Mutating a nanobody against an Rhs element protein

The target is an Rhs element protein from Enterobacteriaceae, or possibly one domain of it: MNEAKEKDLGTYKKSTLKTEKITRGLFSNDEITLIYFSEYSKRIVQEVFVFNVEDKKVKLKGYRYDSIN

The starting binder is a nanobody, numbered sequentially along its chain: QVQLVESGGGLVQPGGSLRLSCAASGFTFSNAFMNWYRQVPGQGLEWVTSISPLGGTYYADSVKGRFTVSRDNPKSTVSLQMNSLKPEDTGVYYCMAVELPPGVKNHWGQGTQVTVSS

All structures and binding changes described here are computed predictions, not experimental observations.

1. The first trial is P102G in the binder's CDR3, where the proline lies against the target's Tyr12 and Tyr40 and its backbone hydrogen-bonds to Lys5. The modelled interface deteriorates, so the starting design remains the running best. Glycine replaces these contacts with a backbone hydrogen bond to the target's Glu47, probably too little to repay the lost packing and rigidity.

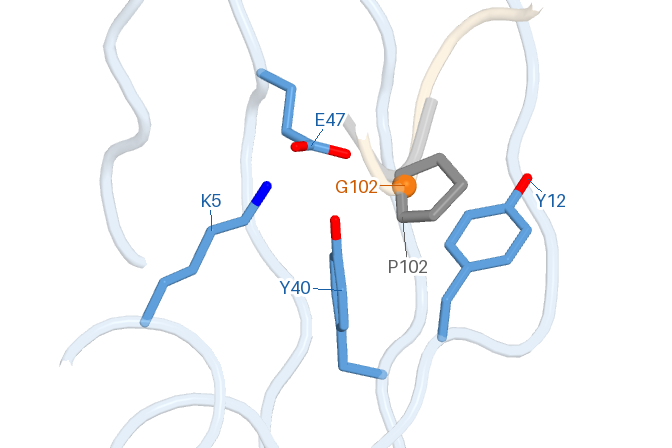
P102G, with the old side chain in gray, the new one in orange and the target's Lys5, Tyr12, Tyr40 and Glu47 in blue. In every panel, a dashed line is a polar contact in that particular model; some don't hold up in repeat predictions, and the text doesn't count them.

2. Y58E replaces a CDR2 tyrosine that rests on the target's Ile32 and Val53. The mutation is predicted to boost binding greatly and becomes the running best. Glutamate forms a salt bridge with the target's Arg24, though it sits near the like-charged Asp30. The binder's framework residue Tyr37 also gains contacts with the target's Lys57 and Val58, suggesting that removing the bulky ring lets the whole nanobody settle differently.

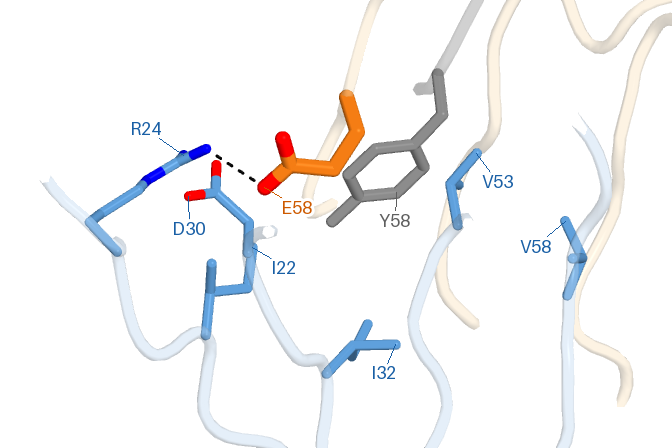
Y58E with the target's Arg24, Asp30, Ile32 and Val53.

3. In CDR1, N31L changes an asparagine that meets the target's Tyr36 through packing and a backbone hydrogen bond. This design ranks better and is carried forward. Leucine keeps both interactions and adds the target's Ser15, Thr16 and Leu17, so the gain plausibly comes from a nonpolar side chain covering more of that strand.

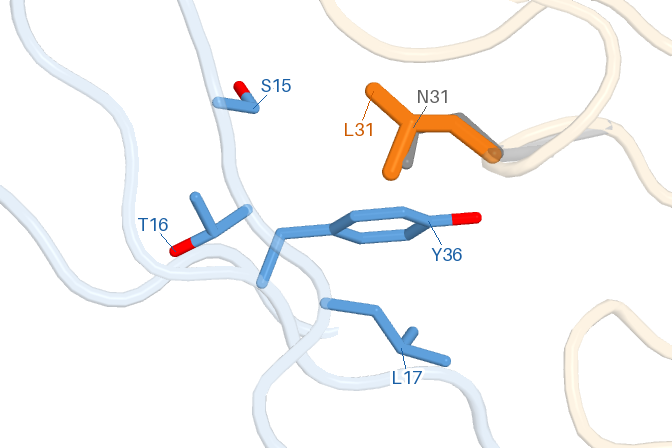
N31L with the target's Ser15, Thr16, Leu17 and Tyr36.

4. F33L removes a CDR1 ring that contacts the target's Ile32, Leu34, Phe51 and Val58. The result is a better predicted binder and the new running best. Of those partners, leucine retains only Ile32 and Phe51, while the binder's Gly55 gains a backbone hydrogen bond to the target's Glu20. A smaller hydrophobic residue may fit more comfortably despite touching less.

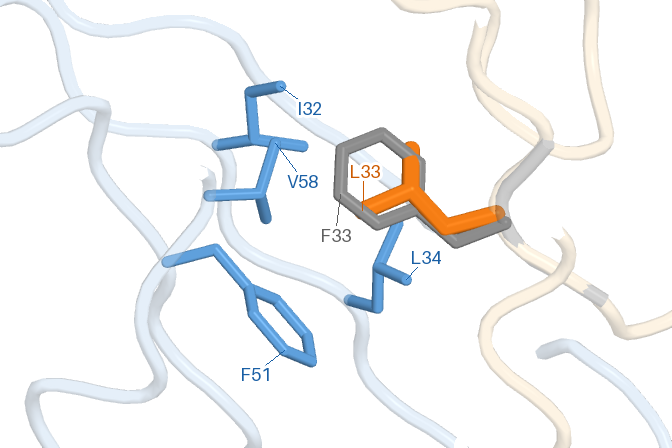
F33L with the target's Ile32, Leu34, Phe51 and Val58.

5. The CDR2 proline replaced in P53L sits against the target's Leu17 and Leu34. The modelled interface deteriorates sharply, and the mutation is dropped. Leucine keeps both partners, reaches the target's Tyr36 and makes a backbone hydrogen bond to Glu20. These added contacts do not explain the loss; proline's compact, rigid shape may be what the loop needs.

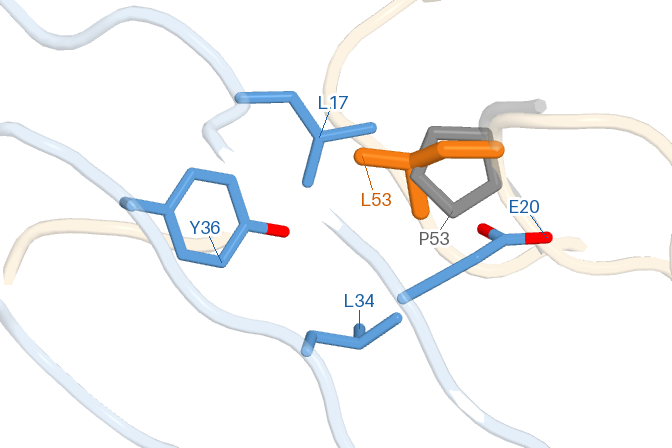
P53L with the target's Leu17, Glu20, Leu34 and Tyr36.

6. L33R puts a charge in place of the CDR1 leucine that touches the target's Ile32 and Phe51. It ranks far worse than the running best. Arginine holds only Ile32, and the binder's Glu46 loses a salt bridge to the target's Lys56. Burying a charged group in a hydrophobic patch is the likely cost.

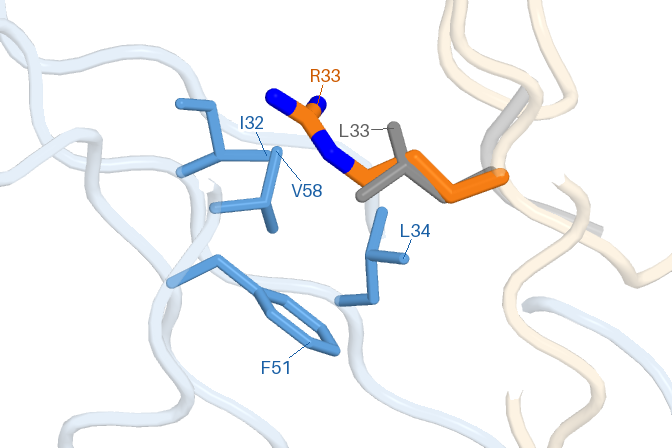
L33R with the target's Ile32, Leu34, Phe51 and Val58.

7. G56A adds a methyl group to a CDR2 glycine whose backbone hydrogen-bonds to the target's Glu20. Predicted binding is about the same, and glycine stays. Alanine touches the target's Ile22, but the binder's positions 55 and 56 both lose their bonds to Glu20, perhaps an even exchange.

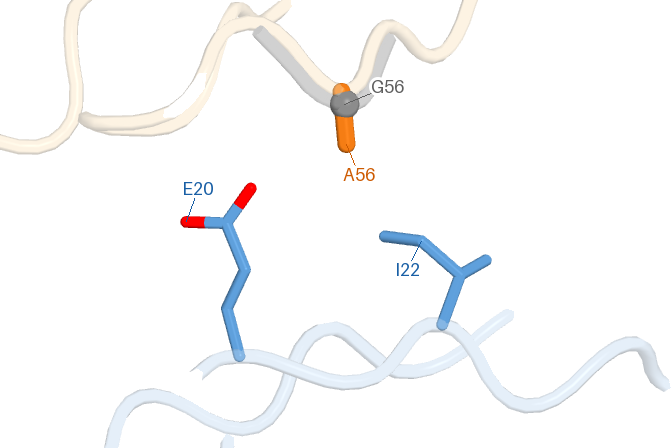
G56A with the target's Glu20 and Ile22.

8. The binder's Leu100, in CDR3, nestles among the target's Leu34, Tyr36, Phe49 and Phe51, and L100H makes it a histidine. This is predicted to diminish binding, so leucine is kept. Histidine touches the same residues and adds a hydrogen bond to Tyr36, but a flat, polar ring probably suits this oily pocket less well.

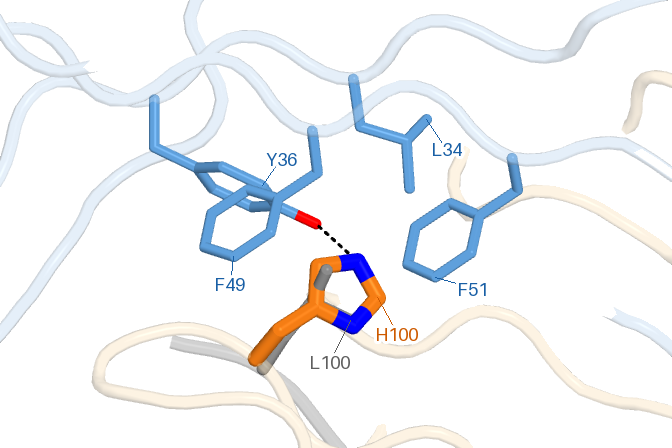
L100H with the target's Leu34, Tyr36, Phe49 and Phe51.

9. E58A shortens the CDR2 glutamate, which pairs with the target's Arg24 and lies against Ile22, Asp30 and Ile32. The design ranks level with the running best and is not adopted. Alanine only grazes Arg24 and Asp30, so the salt bridge appears dispensable. Its loss may be offset by relief of the repulsion from Asp30 and a new backbone hydrogen bond from the binder's Thr57 to Arg24.

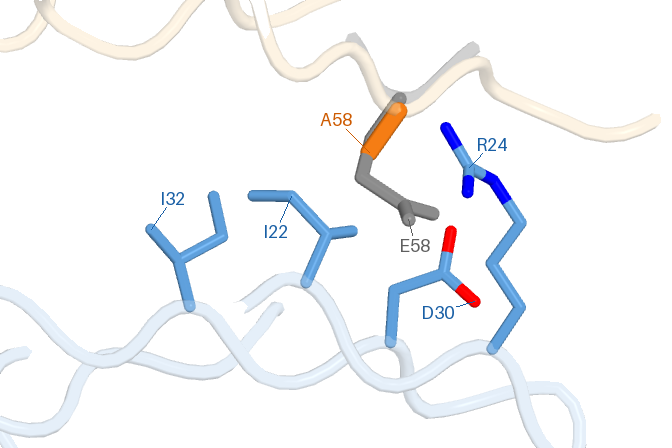
E58A with the target's Ile22, Arg24, Asp30 and Ile32.

10. L100F replaces the CDR3 leucine in the pocket formed by the target's Leu34, Tyr36, Phe49 and Phe51. The variant is a much poorer predicted binder and is set aside. Phenylalanine has the same partners, but, as with histidine, the binder's Val104 loses touch with Phe51. Since polar and nonpolar rings both fare worse, the pocket seems to select for leucine's size and shape.

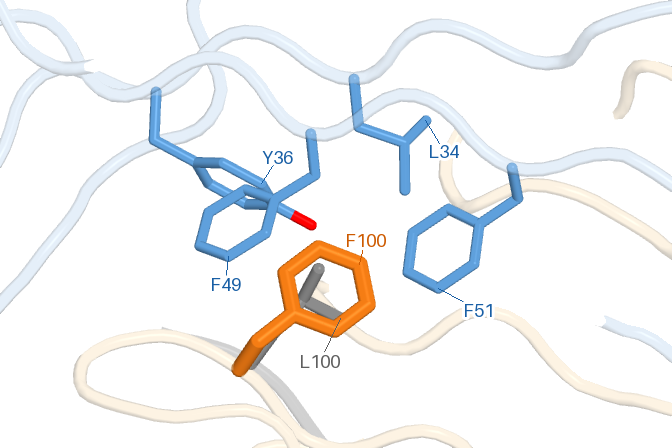
L100F with the target's Leu34, Tyr36, Phe49 and Phe51.

11. In CDR2, L54A trims a leucine that contacts the target's Leu17 and Glu20 and hydrogen-bonds to the latter through its backbone. The modelled interface is about as good as before, and the running best stands. Alanine gives up Leu17 but keeps both interactions with Glu20, implying that the longer side chain contributes little.

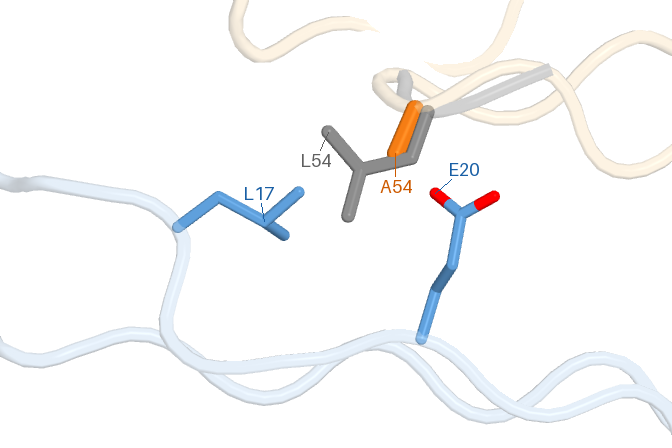
L54A with the target's Leu17 and Glu20.

12. E58I substitutes a branched hydrocarbon for the CDR2 glutamate that bridges to the target's Arg24 beside Ile22, Asp30 and Ile32. The ranking hardly moves, and glutamate remains. Isoleucine rests on Asp30 and Ile32 without a salt bridge. With glutamate, alanine and isoleucine comparable, the earlier gain at this position probably owes most to removing tyrosine.

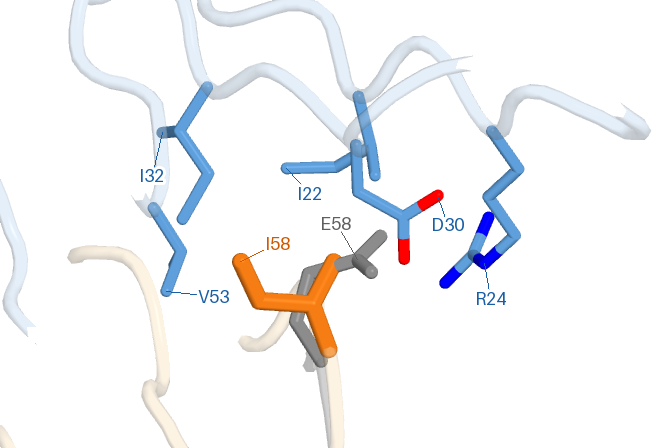
E58I with the target's Ile22, Arg24, Asp30 and Ile32.

13. P102W enlarges the CDR3 proline, which in the running best touches only the target's Tyr12. The design ranks worse and is discarded. Tryptophan contacts both Tyr12 and Tyr40, but the binder's Leu100 loses the target's Leu34. Both a smaller and a larger residue do poorly here, which suggests that proline helps set the loop's shape.

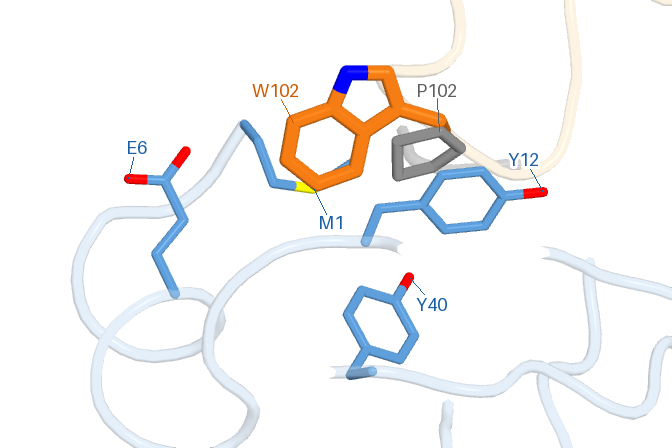
P102W with the target's Tyr12 and Tyr40.

14. The CDR2 threonine changed in T57A only brushes the target's Ile22 and Arg24. Predicted binding is essentially unaltered, so the mutation is not kept. Alanine makes marginal contact with Ile22, and this side chain seems too peripheral to matter much.

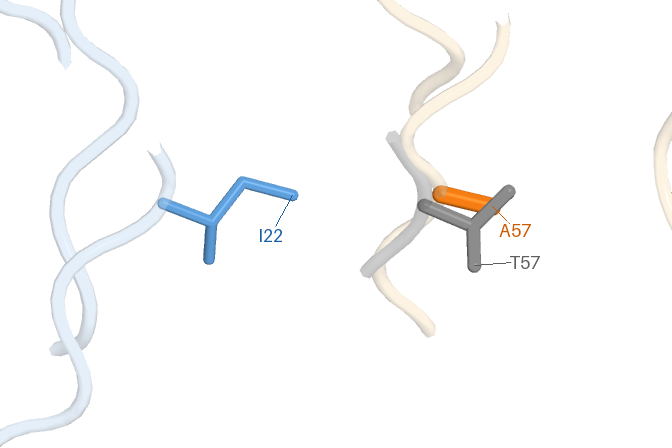
T57A with the target's Ile22.

15. L54P introduces proline where the CDR2 leucine lies on the target's Leu17 and Glu20 and makes a backbone hydrogen bond to Glu20. The modelled interface deteriorates, leaving the running best in place. Proline preserves the packing but has no amide hydrogen to donate, and the bond disappears. Alanine kept that bond and was tolerated, so the backbone is probably what counts here.

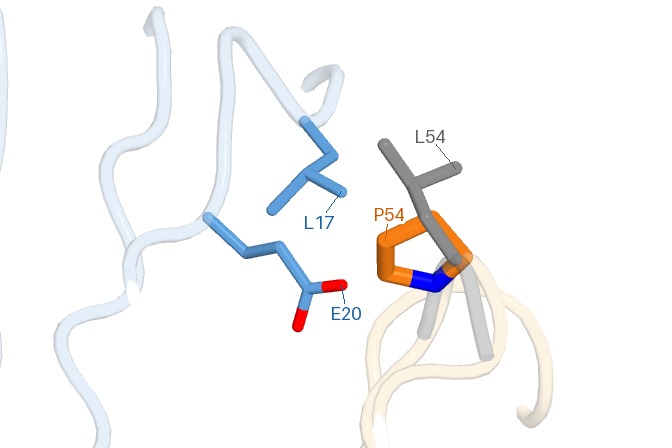
L54P with the target's Leu17 and Glu20.

16. G55R gives a long, positive side chain to a CDR2 glycine whose backbone hydrogen-bonds to the target's Glu20. It ranks about the same and is not carried forward. Arginine scarcely meets Glu20, forming no salt bridge, and the backbone bond is lost. That particular bond appears to be expendable.

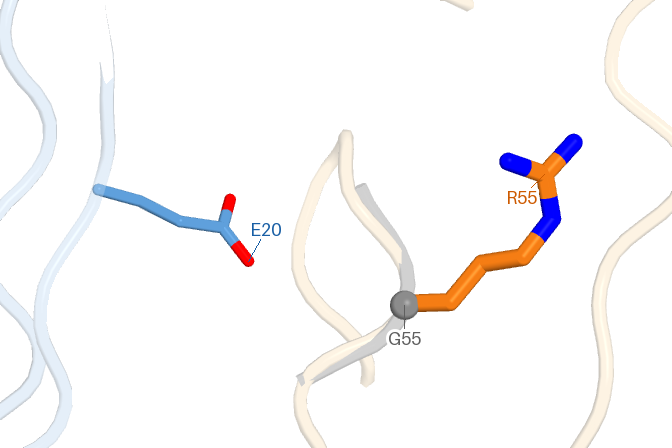
G55R with the target's Glu20.

17. S52T adds a methyl group to the CDR2 serine that hydrogen-bonds to the target's Glu20. The variant is neither a better nor a poorer predicted binder, and serine stays. Threonine keeps the bond and packs against the target's Glu20 and Leu34. Either hydroxyl seems to serve, with little gained from the extra contact.

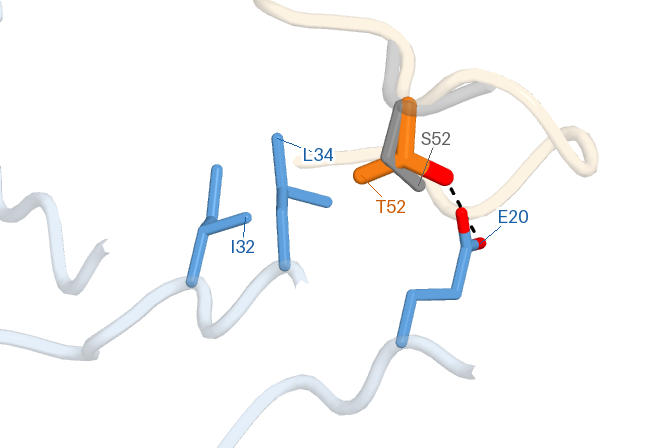
S52T with the target's Glu20, Ile32 and Leu34.

18. T57V swaps a hydroxyl for a methyl on the CDR2 threonine at the fringe of the target's Ile22 and Arg24. The modelled interface shows no clear change, and the running best is retained. Valine is just as loosely engaged, consistent with a position that is indifferent to polarity.

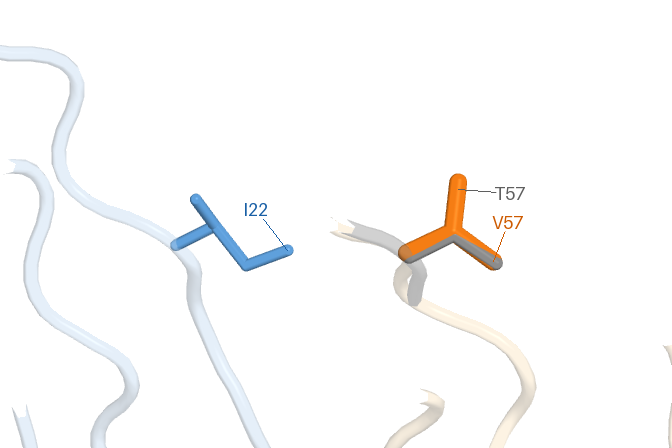
T57V with the target's Ile22.

The best design comes from trial 4 and combines Y58E, N31L and F33L. It ranks far better than the starting design, and its interface is predicted with confidence.

Its sequence is: QVQLVESGGGLVQPGGSLRLSCAASGFTFSLALMNWYRQVPGQGLEWVTSISPLGGTEYADSVKGRFTVSRDNPKSTVSLQMNSLKPEDTGVYYCMAVELPPGVKNHWGQGTQVTVSS

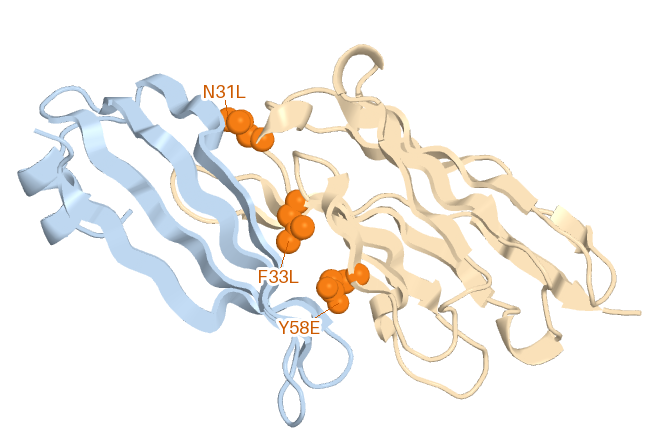
The final complex, with the target in pale blue, the binder in pale orange and the side chains that differ from the start as orange spheres.

The predictions favor a binder that covers the target's hydrophobic strands with moderately sized aliphatic side chains. Leucine suits binder position 31, over the target's Ser15 to Leu17 and Tyr36; position 33, against Ile32 and Phe51; and position 100, among Leu34, Tyr36, Phe49 and Phe51. They also favor prolines at binder positions 53 and 102, and a hydroxyl at 52 and a free backbone amide at 54 to engage the target's Glu20. The binder's framework residues Tyr37, Glu46 and Trp47 contact the target's Lys56 to Val58, but are untested by mutation.

Binder positions 55 to 57 tolerate the changes tried, and 58 accepts glutamate, alanine or isoleucine. The predictions argue against aromatic rings at 33, 58 and 100, arginine at 33 and proline at 54. Throughout, fit and loop shape appear to matter more than the number of contacts.